The surface this binder covered on futalosine hydrolase, an enzyme from Bacteroidota, was a largely nonpolar patch where a proline-containing loop lay close to both ends of the target's chain. The binder, a minibinder of 65 residues, approached it with its first and third helices. The binding verdicts I will give rest on how interfaces were judged in predicted structures, so structures and outcomes alike were computed, not measured.

The target's sequence was: MSILIVSSTIKEILQLIDKYDFKQITNHIYQCNEITILISGIGIHNISLHTTKQISKKKYDLVINAGIAGSFSQEFQLGEIANVTSDCFADLGIEDGDEFKSLFDCELVSKNEFPFTNGYILNKSILPFPIQANSASAITVNTVSGNGATIKFRKKKYNPDIESMEGAGFAFVCEHFNQPYIQIRSVSNMIDVRSNQEWNFDLAVEKLNSFLSKLLF

The binder started as: DDDDDEEEIEKLQRKSLKVVRKYRDTGDRNILLEFIEEVKKYKKKSKNKKYMKEFVENLEKILKQ

Folding the sequences together gives this model.
């Protein structure tokens, strides 16, 4: 049972590391038995690079992207766990006047070119057991939603449950490697204009680490 | 009672990871077949019938790969 957990920051996964006395192998890699934790860094570029390097070196039975996310949806409240089964690169495109057009809207990339199905990366992994968390659709962005126009546009165009900065990059890599994977996100904030956002980072991290503890230990 | 069912499901989930790894490493179909029967047996006891059905189906899909 060889598992890789990829988290963007150590703060997101530190509770699991401490609870099970993971040994630090490098500045970015922790190990306990057959479970490896990789701290990739924030953003699509970091998670894509470091996940690729790691799964090129060793074959894993399952790779888990574990992190926090913002929620657009009352179905996913602060501290709730989302099993992300759909993701996309929501802000990868072109501004044309006041309109954003995705790479697919502009036909620069076919919306059905592997690994995309209608512009989304759908997780088709066959897992040994069903994940005990509600399935969620996600978008991945380089600039998190924080103003009314951006929030309204992203909700209308994608109808997402949650938003992260890494998920689609992680999924893209795993699909290219035919690597079984899951993306687990704990809700740290309810997406709104910055002055109105409800935040609970500590609750989200606690719930994320508790979920992983039950899943793996 | 509900806590007992959840705990047993979690144990089966963790065991499934080990069993599937061993099946994939050895090609020994009996290891996976025996575990599928164990999960089916617990399915009869569990209150989470829909979840346990999907659990069995996932394992059966792996066996067919």
């Amino acid at each position: 049972m060889s598992i890789l957990i990829v988290s963007s920051t150590i703060k997101e996964i530190l509770q699991l590391i401490d609870k099970y006395d993971f040994k630090q192998i490098t500045n970015h890699i922790y190990q306990c038995n057959e479970i490896t934790i990789l701290i990739s860094g924030i953003g699509i570029h970091n998670i894509s690079l470091h996940t690729t390097k790691q799964i090129s070196k060793k074959k894993y039975d399952l790779v888990i992207n574990a992190g926090i996310a913002g929620s657009f949806s009352q179905e996913f409240q602060l501290g709730e766990i989302a099993n992300v089964t759909s993701d996309c690169f929501a802000d990868l495109g072109i501004e044309d006047g006041d309109e954003f057009k995705s790479l697919f809207d502009c036909e620069l990339v076919s919306k059905n070119e592997f690994p995309f199905t209608n512009g989304y990366i759908l997780n088709k992994s066959i897992l040994p057991f069903p994940i005990q968390a509600n399935s969620a659709s996600a978008i991945t962005v380089n600039t998190v939603s924080g103003n009314g126009a951006t929030i309204k546009f992203r909700k209308k165009k994608y109808n997402p449950d949650i938003e992260s900065m890494e998920g689609a990059g992680f999924a893209f890599v795993c699909e290219h490697f035919n690597q079984p994977y899951i993306q687990i996100r704990s809700v740290s904030n309810m997406i709104d204009v910055r002055s109105n956002q409800e935040w609970n980072f500590d609750l989200a991290v606690e719930k994320l680490n508790s979920f992983l503890s039950k899943l793996l230990f | 009672d509900d806590d007992d069912d959840e705990e047993e499901i979690e144990k089966l989930q963790r065991k499934s990871l080990k069993v599937v790894r061993k099946y994939r490493d050895t090609g020994d179909r009996n290891i996976l077949l025996e575990f599928i029967e164990e999960v089916k047996k617990y399915k009869k006891k569990s209150k989470n019938k829909k979840y346990m059905k999907e659990f069995v189906e996932n394992l059966e899909k792996i066996l067919k790969q």

The loop ran from target Ile126 to Gln132. Beside it lay the target's Met1, its Asp61 and its final stretch, Lys214 to Phe217. Each candidate carried one swap in the binder and was compared with the parent sequence, meaning the best design up to that point.

Consider Ser16→Ala, in the first helix. Relative to the parent sequence, the predicted affinity was raised. Serine had only grazed target Pro128 and Phe129, and alanine did the same, so the contacts did not explain the gain. Alanine favors helices and brings no hydroxyl to a nonpolar surface, and either property may have helped. The swap was kept.

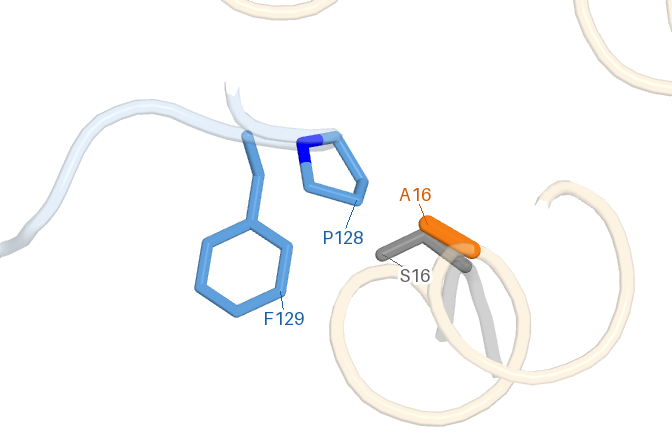
Ser16→Ala beside target Pro128 and Phe129, with the old side chain in gray, the new one in orange and the target's residues in blue. These views use one predicted model apiece and draw its polar contacts as dashes; some don't hold up in repeat predictions, and the text doesn't count them.

What was modeled next was Arg21→His, further along that helix, and it appeared to enhance binding. Arginine had rested against target Met1 and formed a salt bridge with target Asp61. Histidine stayed against both and made a hydrogen bond to the aspartate instead. Elsewhere, binder Asn58 gained contact with target Phe129, while binder Lys61 left target Ile126. Perhaps a compact ring suited this spot better than a long, flexible cation. His21 joined Ala16 in the parent sequence.

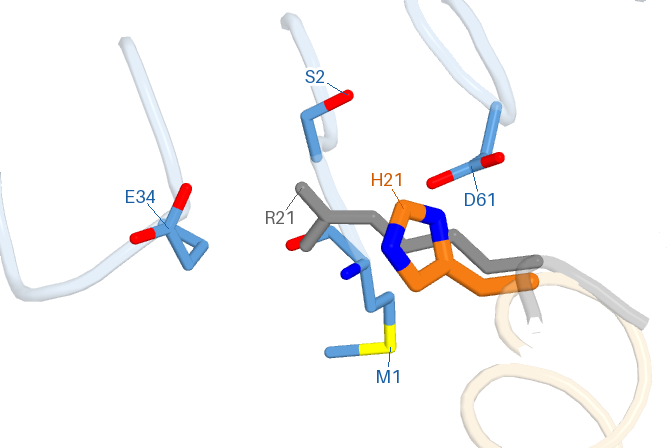
Arg21→His with target Met1, Ser2, Glu34 and Asp61.

Here Ala16→Met sharply lowered predicted binding. Alanine had sat just within reach of target Pro128 and Phe129, but with methionine the complex could not be modeled reliably, leaving no new contacts to interpret. I suspect that there was room for a serine or an alanine but not for a long side chain. Alanine stayed.

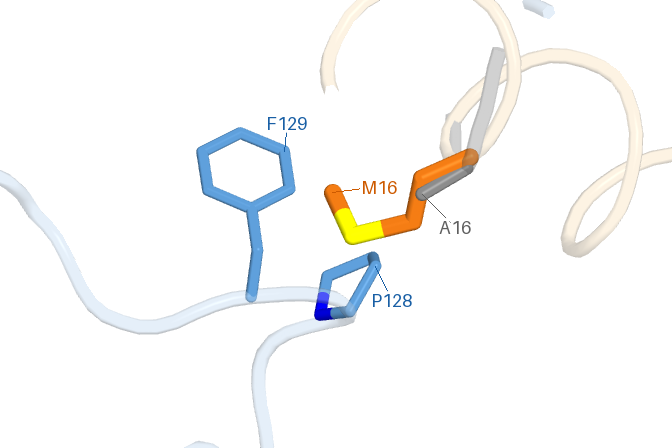
Ala16→Met, laid onto the parent sequence's pose, near target Pro128 and Phe129.

My guess from the prediction was that Asn58→Ala, in the third helix, left binding about unchanged. Asparagine had hydrogen-bonded to the backbone of target Leu127 and leaned on Phe129, whereas alanine merely brushed the loop. Binder Glu54 and Phe55 lost contact with target Pro130 and Pro128, respectively, and binder Lys61 returned to target Ile126. The hydrogen bond seemed dispensable, but with nothing gained, the swap was not adopted.

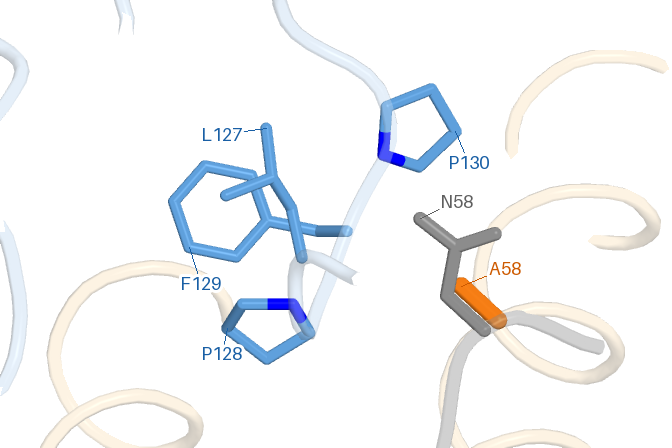
Asn58→Ala along target Leu127, Pro128, Phe129 and Pro130.

Consider Tyr51→Ala, earlier in the third helix. The computed affinity fell far below that of the parent sequence. Tyrosine had laid its ring against target Pro130 and Gln132 and hydrogen-bonded to the proline's backbone. With alanine, no trustworthy placement of the binder emerged. That suggested an anchoring role, although removing the ring and the hydroxyl together could not tell us which mattered. Tyrosine was retained.

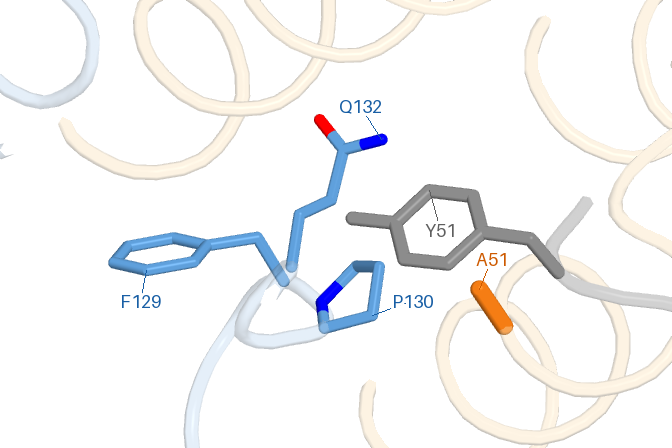
Tyr51→Ala with target Phe129, Pro130 and Gln132.

What was modeled in the following candidate was Glu6→Gln, near the binder's amino terminus, and it appeared to improve binding. Glutamate had made only glancing contact with target Lys214, while glutamine formed a hydrogen bond to target Gln132. The two side chains are nearly the same size, but a neutral amide can donate hydrogen bonds as well as accept them, which plausibly made it the better partner. The parent sequence now carried Gln6, Ala16 and His21.

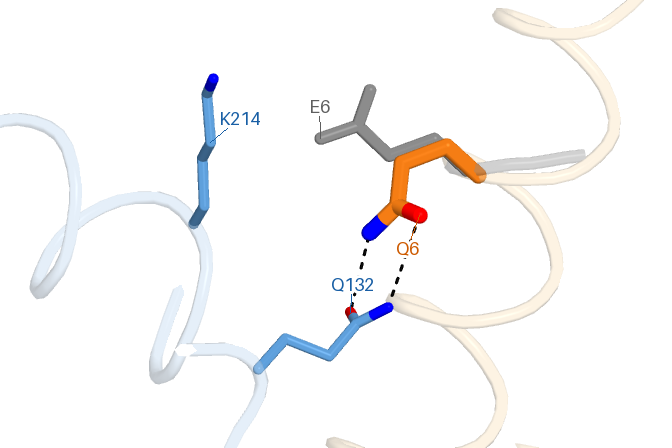
Glu6→Gln with target Gln132 and Lys214.

Here Leu17→Arg, in the first helix, lowered the expected binding. Leucine had nestled against target Met1 and Phe129. Arginine kept those neighbors, reached target Leu216 and hydrogen-bonded to the backbones of Leu215 and Leu216. Meanwhile, binder Arg14 lost its contact with those leucines and its bond to the backbone of target Lys214. The new bonds apparently did not repay the cost of putting a charge among nonpolar groups and disturbing a neighbor, and leucine stayed.

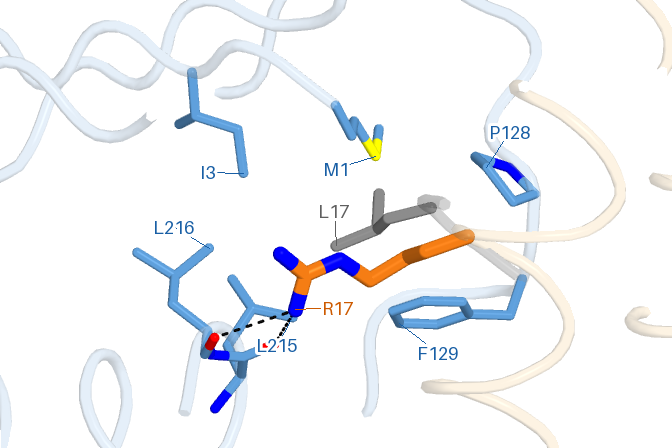
Leu17→Arg among target Met1, Ile3, Pro128, Phe129, Leu215 and Leu216.

My reading of the prediction was that Tyr51→Phe weakened binding. The ring still lay against target Pro130 and Gln132, but without the hydroxyl, the hydrogen bond to the proline's backbone was gone. Binder Gln13 also lost its bond to target Gln132, and binder Asn58 its contact with Pro130. Since the penalty was milder than with alanine, I inferred that ring and hydroxyl both contributed. The parent sequence kept its tyrosine.

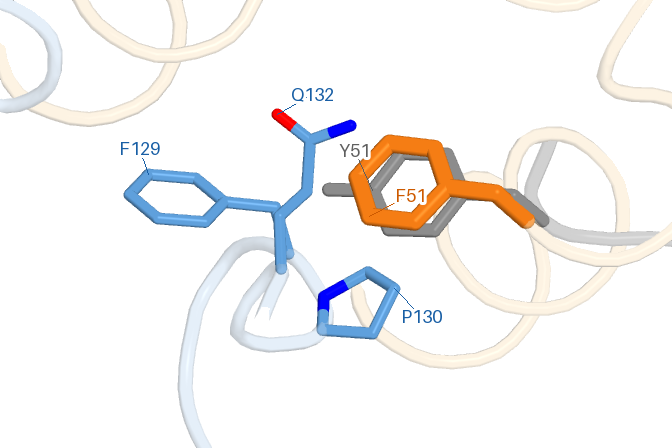
Tyr51→Phe beside target Phe129, Pro130 and Gln132.

Consider Leu17→Glu. Against the parent sequence, the modeled affinity was greatly lowered. Glutamate still touched target Met1 and Phe129, as leucine had, but now presented them with a carboxylate, which is costly to take out of water. Binder Arg14 gained a bond to the backbone of target Leu215 but no longer lay against Leu215, Leu216 or Phe217. With both signs of charge faring worse, this position seemed to need a nonpolar side chain, and it remained leucine.

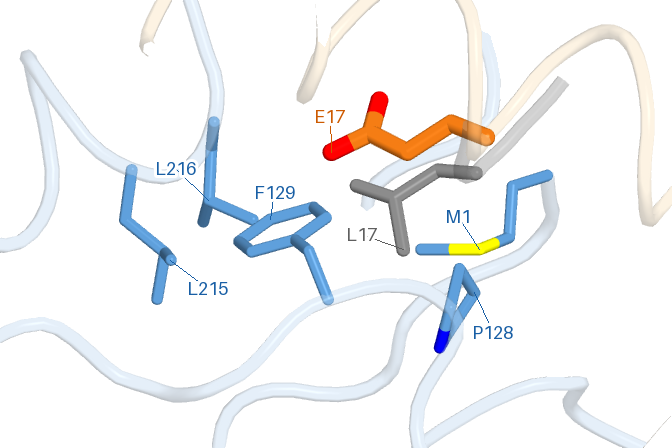
Leu17→Glu near target Met1, Pro128, Phe129, Leu215 and Leu216.

What was modeled in this case was Lys61→Gln, late in the binder's third helix, and it appeared to leave binding essentially unaffected. Both side chains rested against target Ile126. That contact probably used the methylene groups they have in common, making the charge at the tip unimportant. The parent sequence did not change.

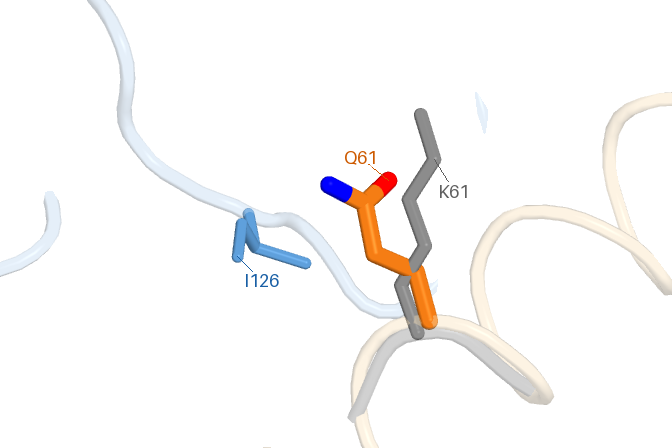
Lys61→Gln next to target Ile126.

Here Leu59→Arg, also in the third helix, lowered predicted binding by a wide margin. Leucine had sat against target Pro128. Arginine kept that contact and added a hydrogen bond to the proline's backbone. Binder Ala16 and Leu17 also settled against Pro128, but binder Ile62 lost it, and binder Arg14 lost target Leu215. Most likely, a bulky charged group disrupted the nonpolar cluster around the proline, and the new bond could not compensate. The swap was dropped.

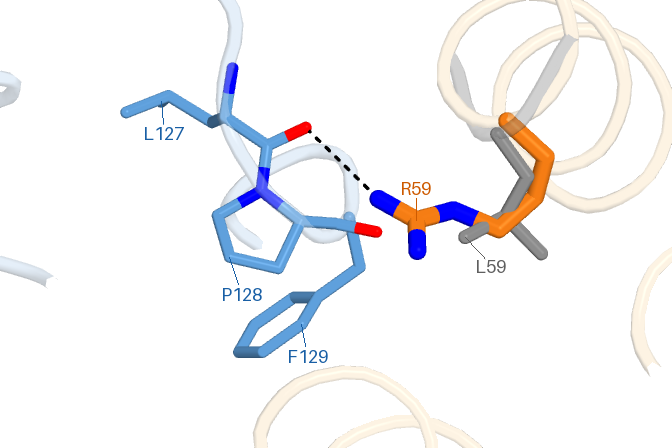
Leu59→Arg with target Leu127, Pro128 and Phe129.

My guess, going by the model, was that Asn58→Tyr left binding much as it was. Asparagine had touched target Phe129 and Pro130 and bonded to the backbone of Leu127. Tyrosine gave up that bond and spread along the loop from Leu127 to Pro130. With alanine and tyrosine both tolerated, the position looked permissive about size, and asparagine was left in place.

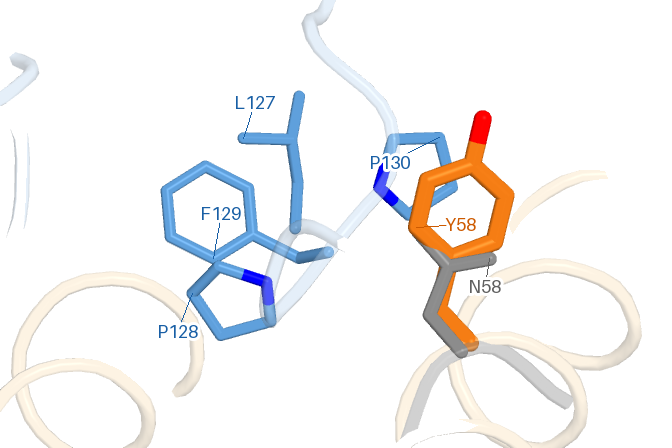
Asn58→Tyr along target Leu127, Pro128, Phe129 and Pro130.

Consider Lys18→Trp, in the first helix. The predicted affinity was neither clearly raised nor clearly lowered. Lysine had lain against target Met1, which the much larger tryptophan only skimmed, and binder Arg14 slipped off target Leu215. I took this to be an edge position, where a big ring found little to cover. Lysine was kept.

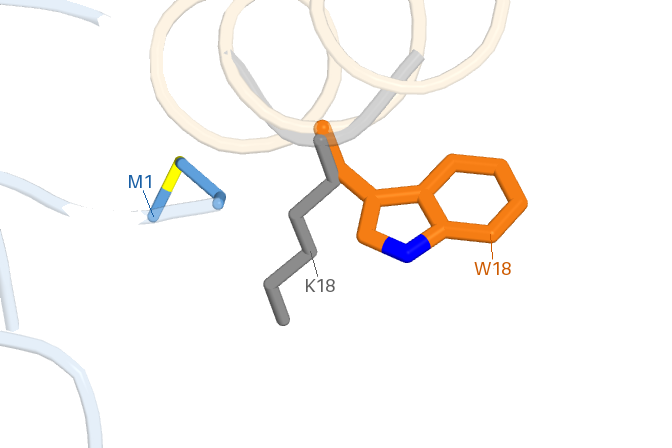
Lys18→Trp beside target Met1.

What was modeled then was Arg14→Ile, a turn earlier, and it appeared to make little difference to binding. Arginine had stretched across target Leu215, Leu216 and Phe217 and bonded to the backbone of Lys214. Isoleucine kept only Leu216 and Phe217, and binder His21 lost a bond to the backbone of target Met1. Nonpolar contact here may have been enough, which also cautioned me against blaming the earlier losses on Arg14 alone. The swap was not carried forward.

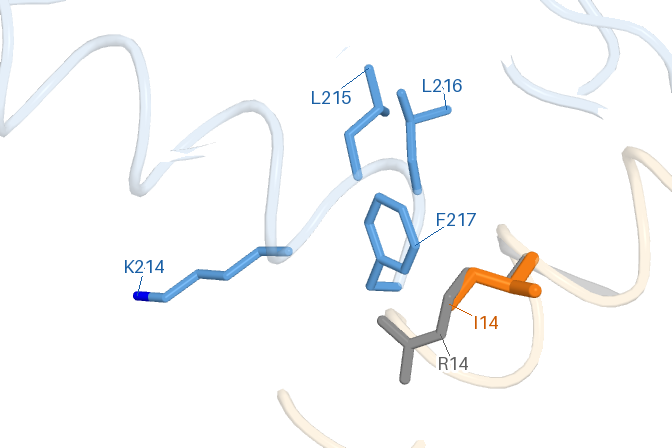
Arg14→Ile with target Lys214, Leu215, Leu216 and Phe217.

Here Tyr51→Trp reduced the computed binding. Like tyrosine, tryptophan covered target Pro130 and Gln132 and hydrogen-bonded to the proline's backbone, and it reached Phe129 as well. Binder Ala16 moved against Phe129, while binder Asn58 lost Pro130. These contacts did not readily explain the decline. Perhaps the larger ring could bond only with a poorer fit, so that tyrosine's shape mattered along with its hydroxyl. Tyrosine remained.

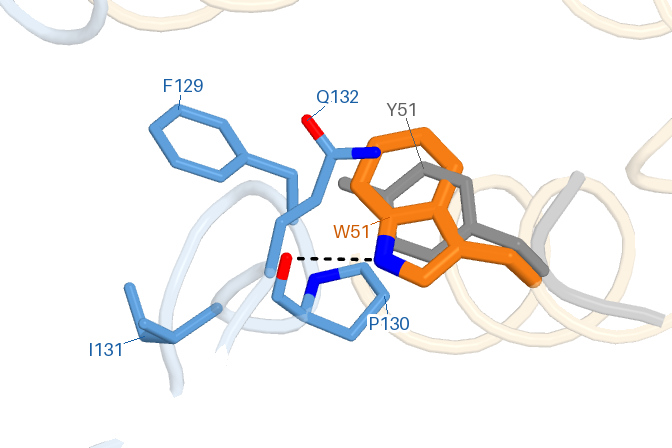
Tyr51→Trp with target Phe129, Pro130, Ile131 and Gln132.

My guess from the modeling was that Gln6→Met weakened binding. Glutamine had hydrogen-bonded to target Gln132, whereas methionine, similar in length but lacking the amide, made only faint contact with it. Neither glutamate nor methionine had formed that bond, which supported the idea that the amide itself was useful. Glutamine was retained.

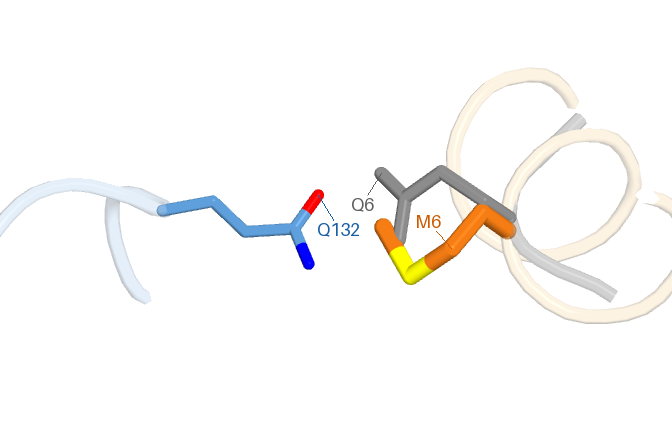
Gln6→Met beside target Gln132.

The best design overall therefore combined Glu6→Gln, Ser16→Ala and Arg21→His. It was predicted to bind far better than the starting design, and its interface was modeled with confidence.

Its sequence was: DDDDDQEEIEKLQRKALKVVHKYRDTGDRNILLEFIEEVKKYKKKSKNKKYMKEFVENLEKILKQ

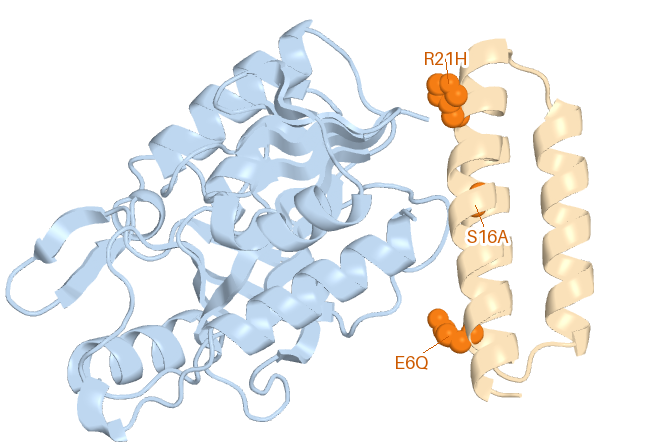
The whole final complex, with the target in pale blue, the binder in pale orange and the side chains that differ from the start as orange spheres.

So what did this target want from a binder? The predictions favored a nonpolar core, with binder Leu17 against target Met1 and Phe129 and binder Leu59 against target Pro128. Binder Val20, Phe55 and Ile62 also surrounded that proline, though they were never varied. Position 16 did best with a small alanine, and position 51 with tyrosine, whose ring and hydroxyl both engaged target Pro130. Around the rim, the predictions favored glutamine at binder position 6 to pair with target Gln132, and histidine at 21 to meet target Met1 and Asp61.

Binder positions 14, 18, 58 and 61 tolerated the swaps tried, without gaining from them. What the predictions warned against was charge at 17 or 59, even when it brought new hydrogen bonds, along with a long side chain at 16, loss of the amide at 6, and trading Tyr51 for something either smaller or larger.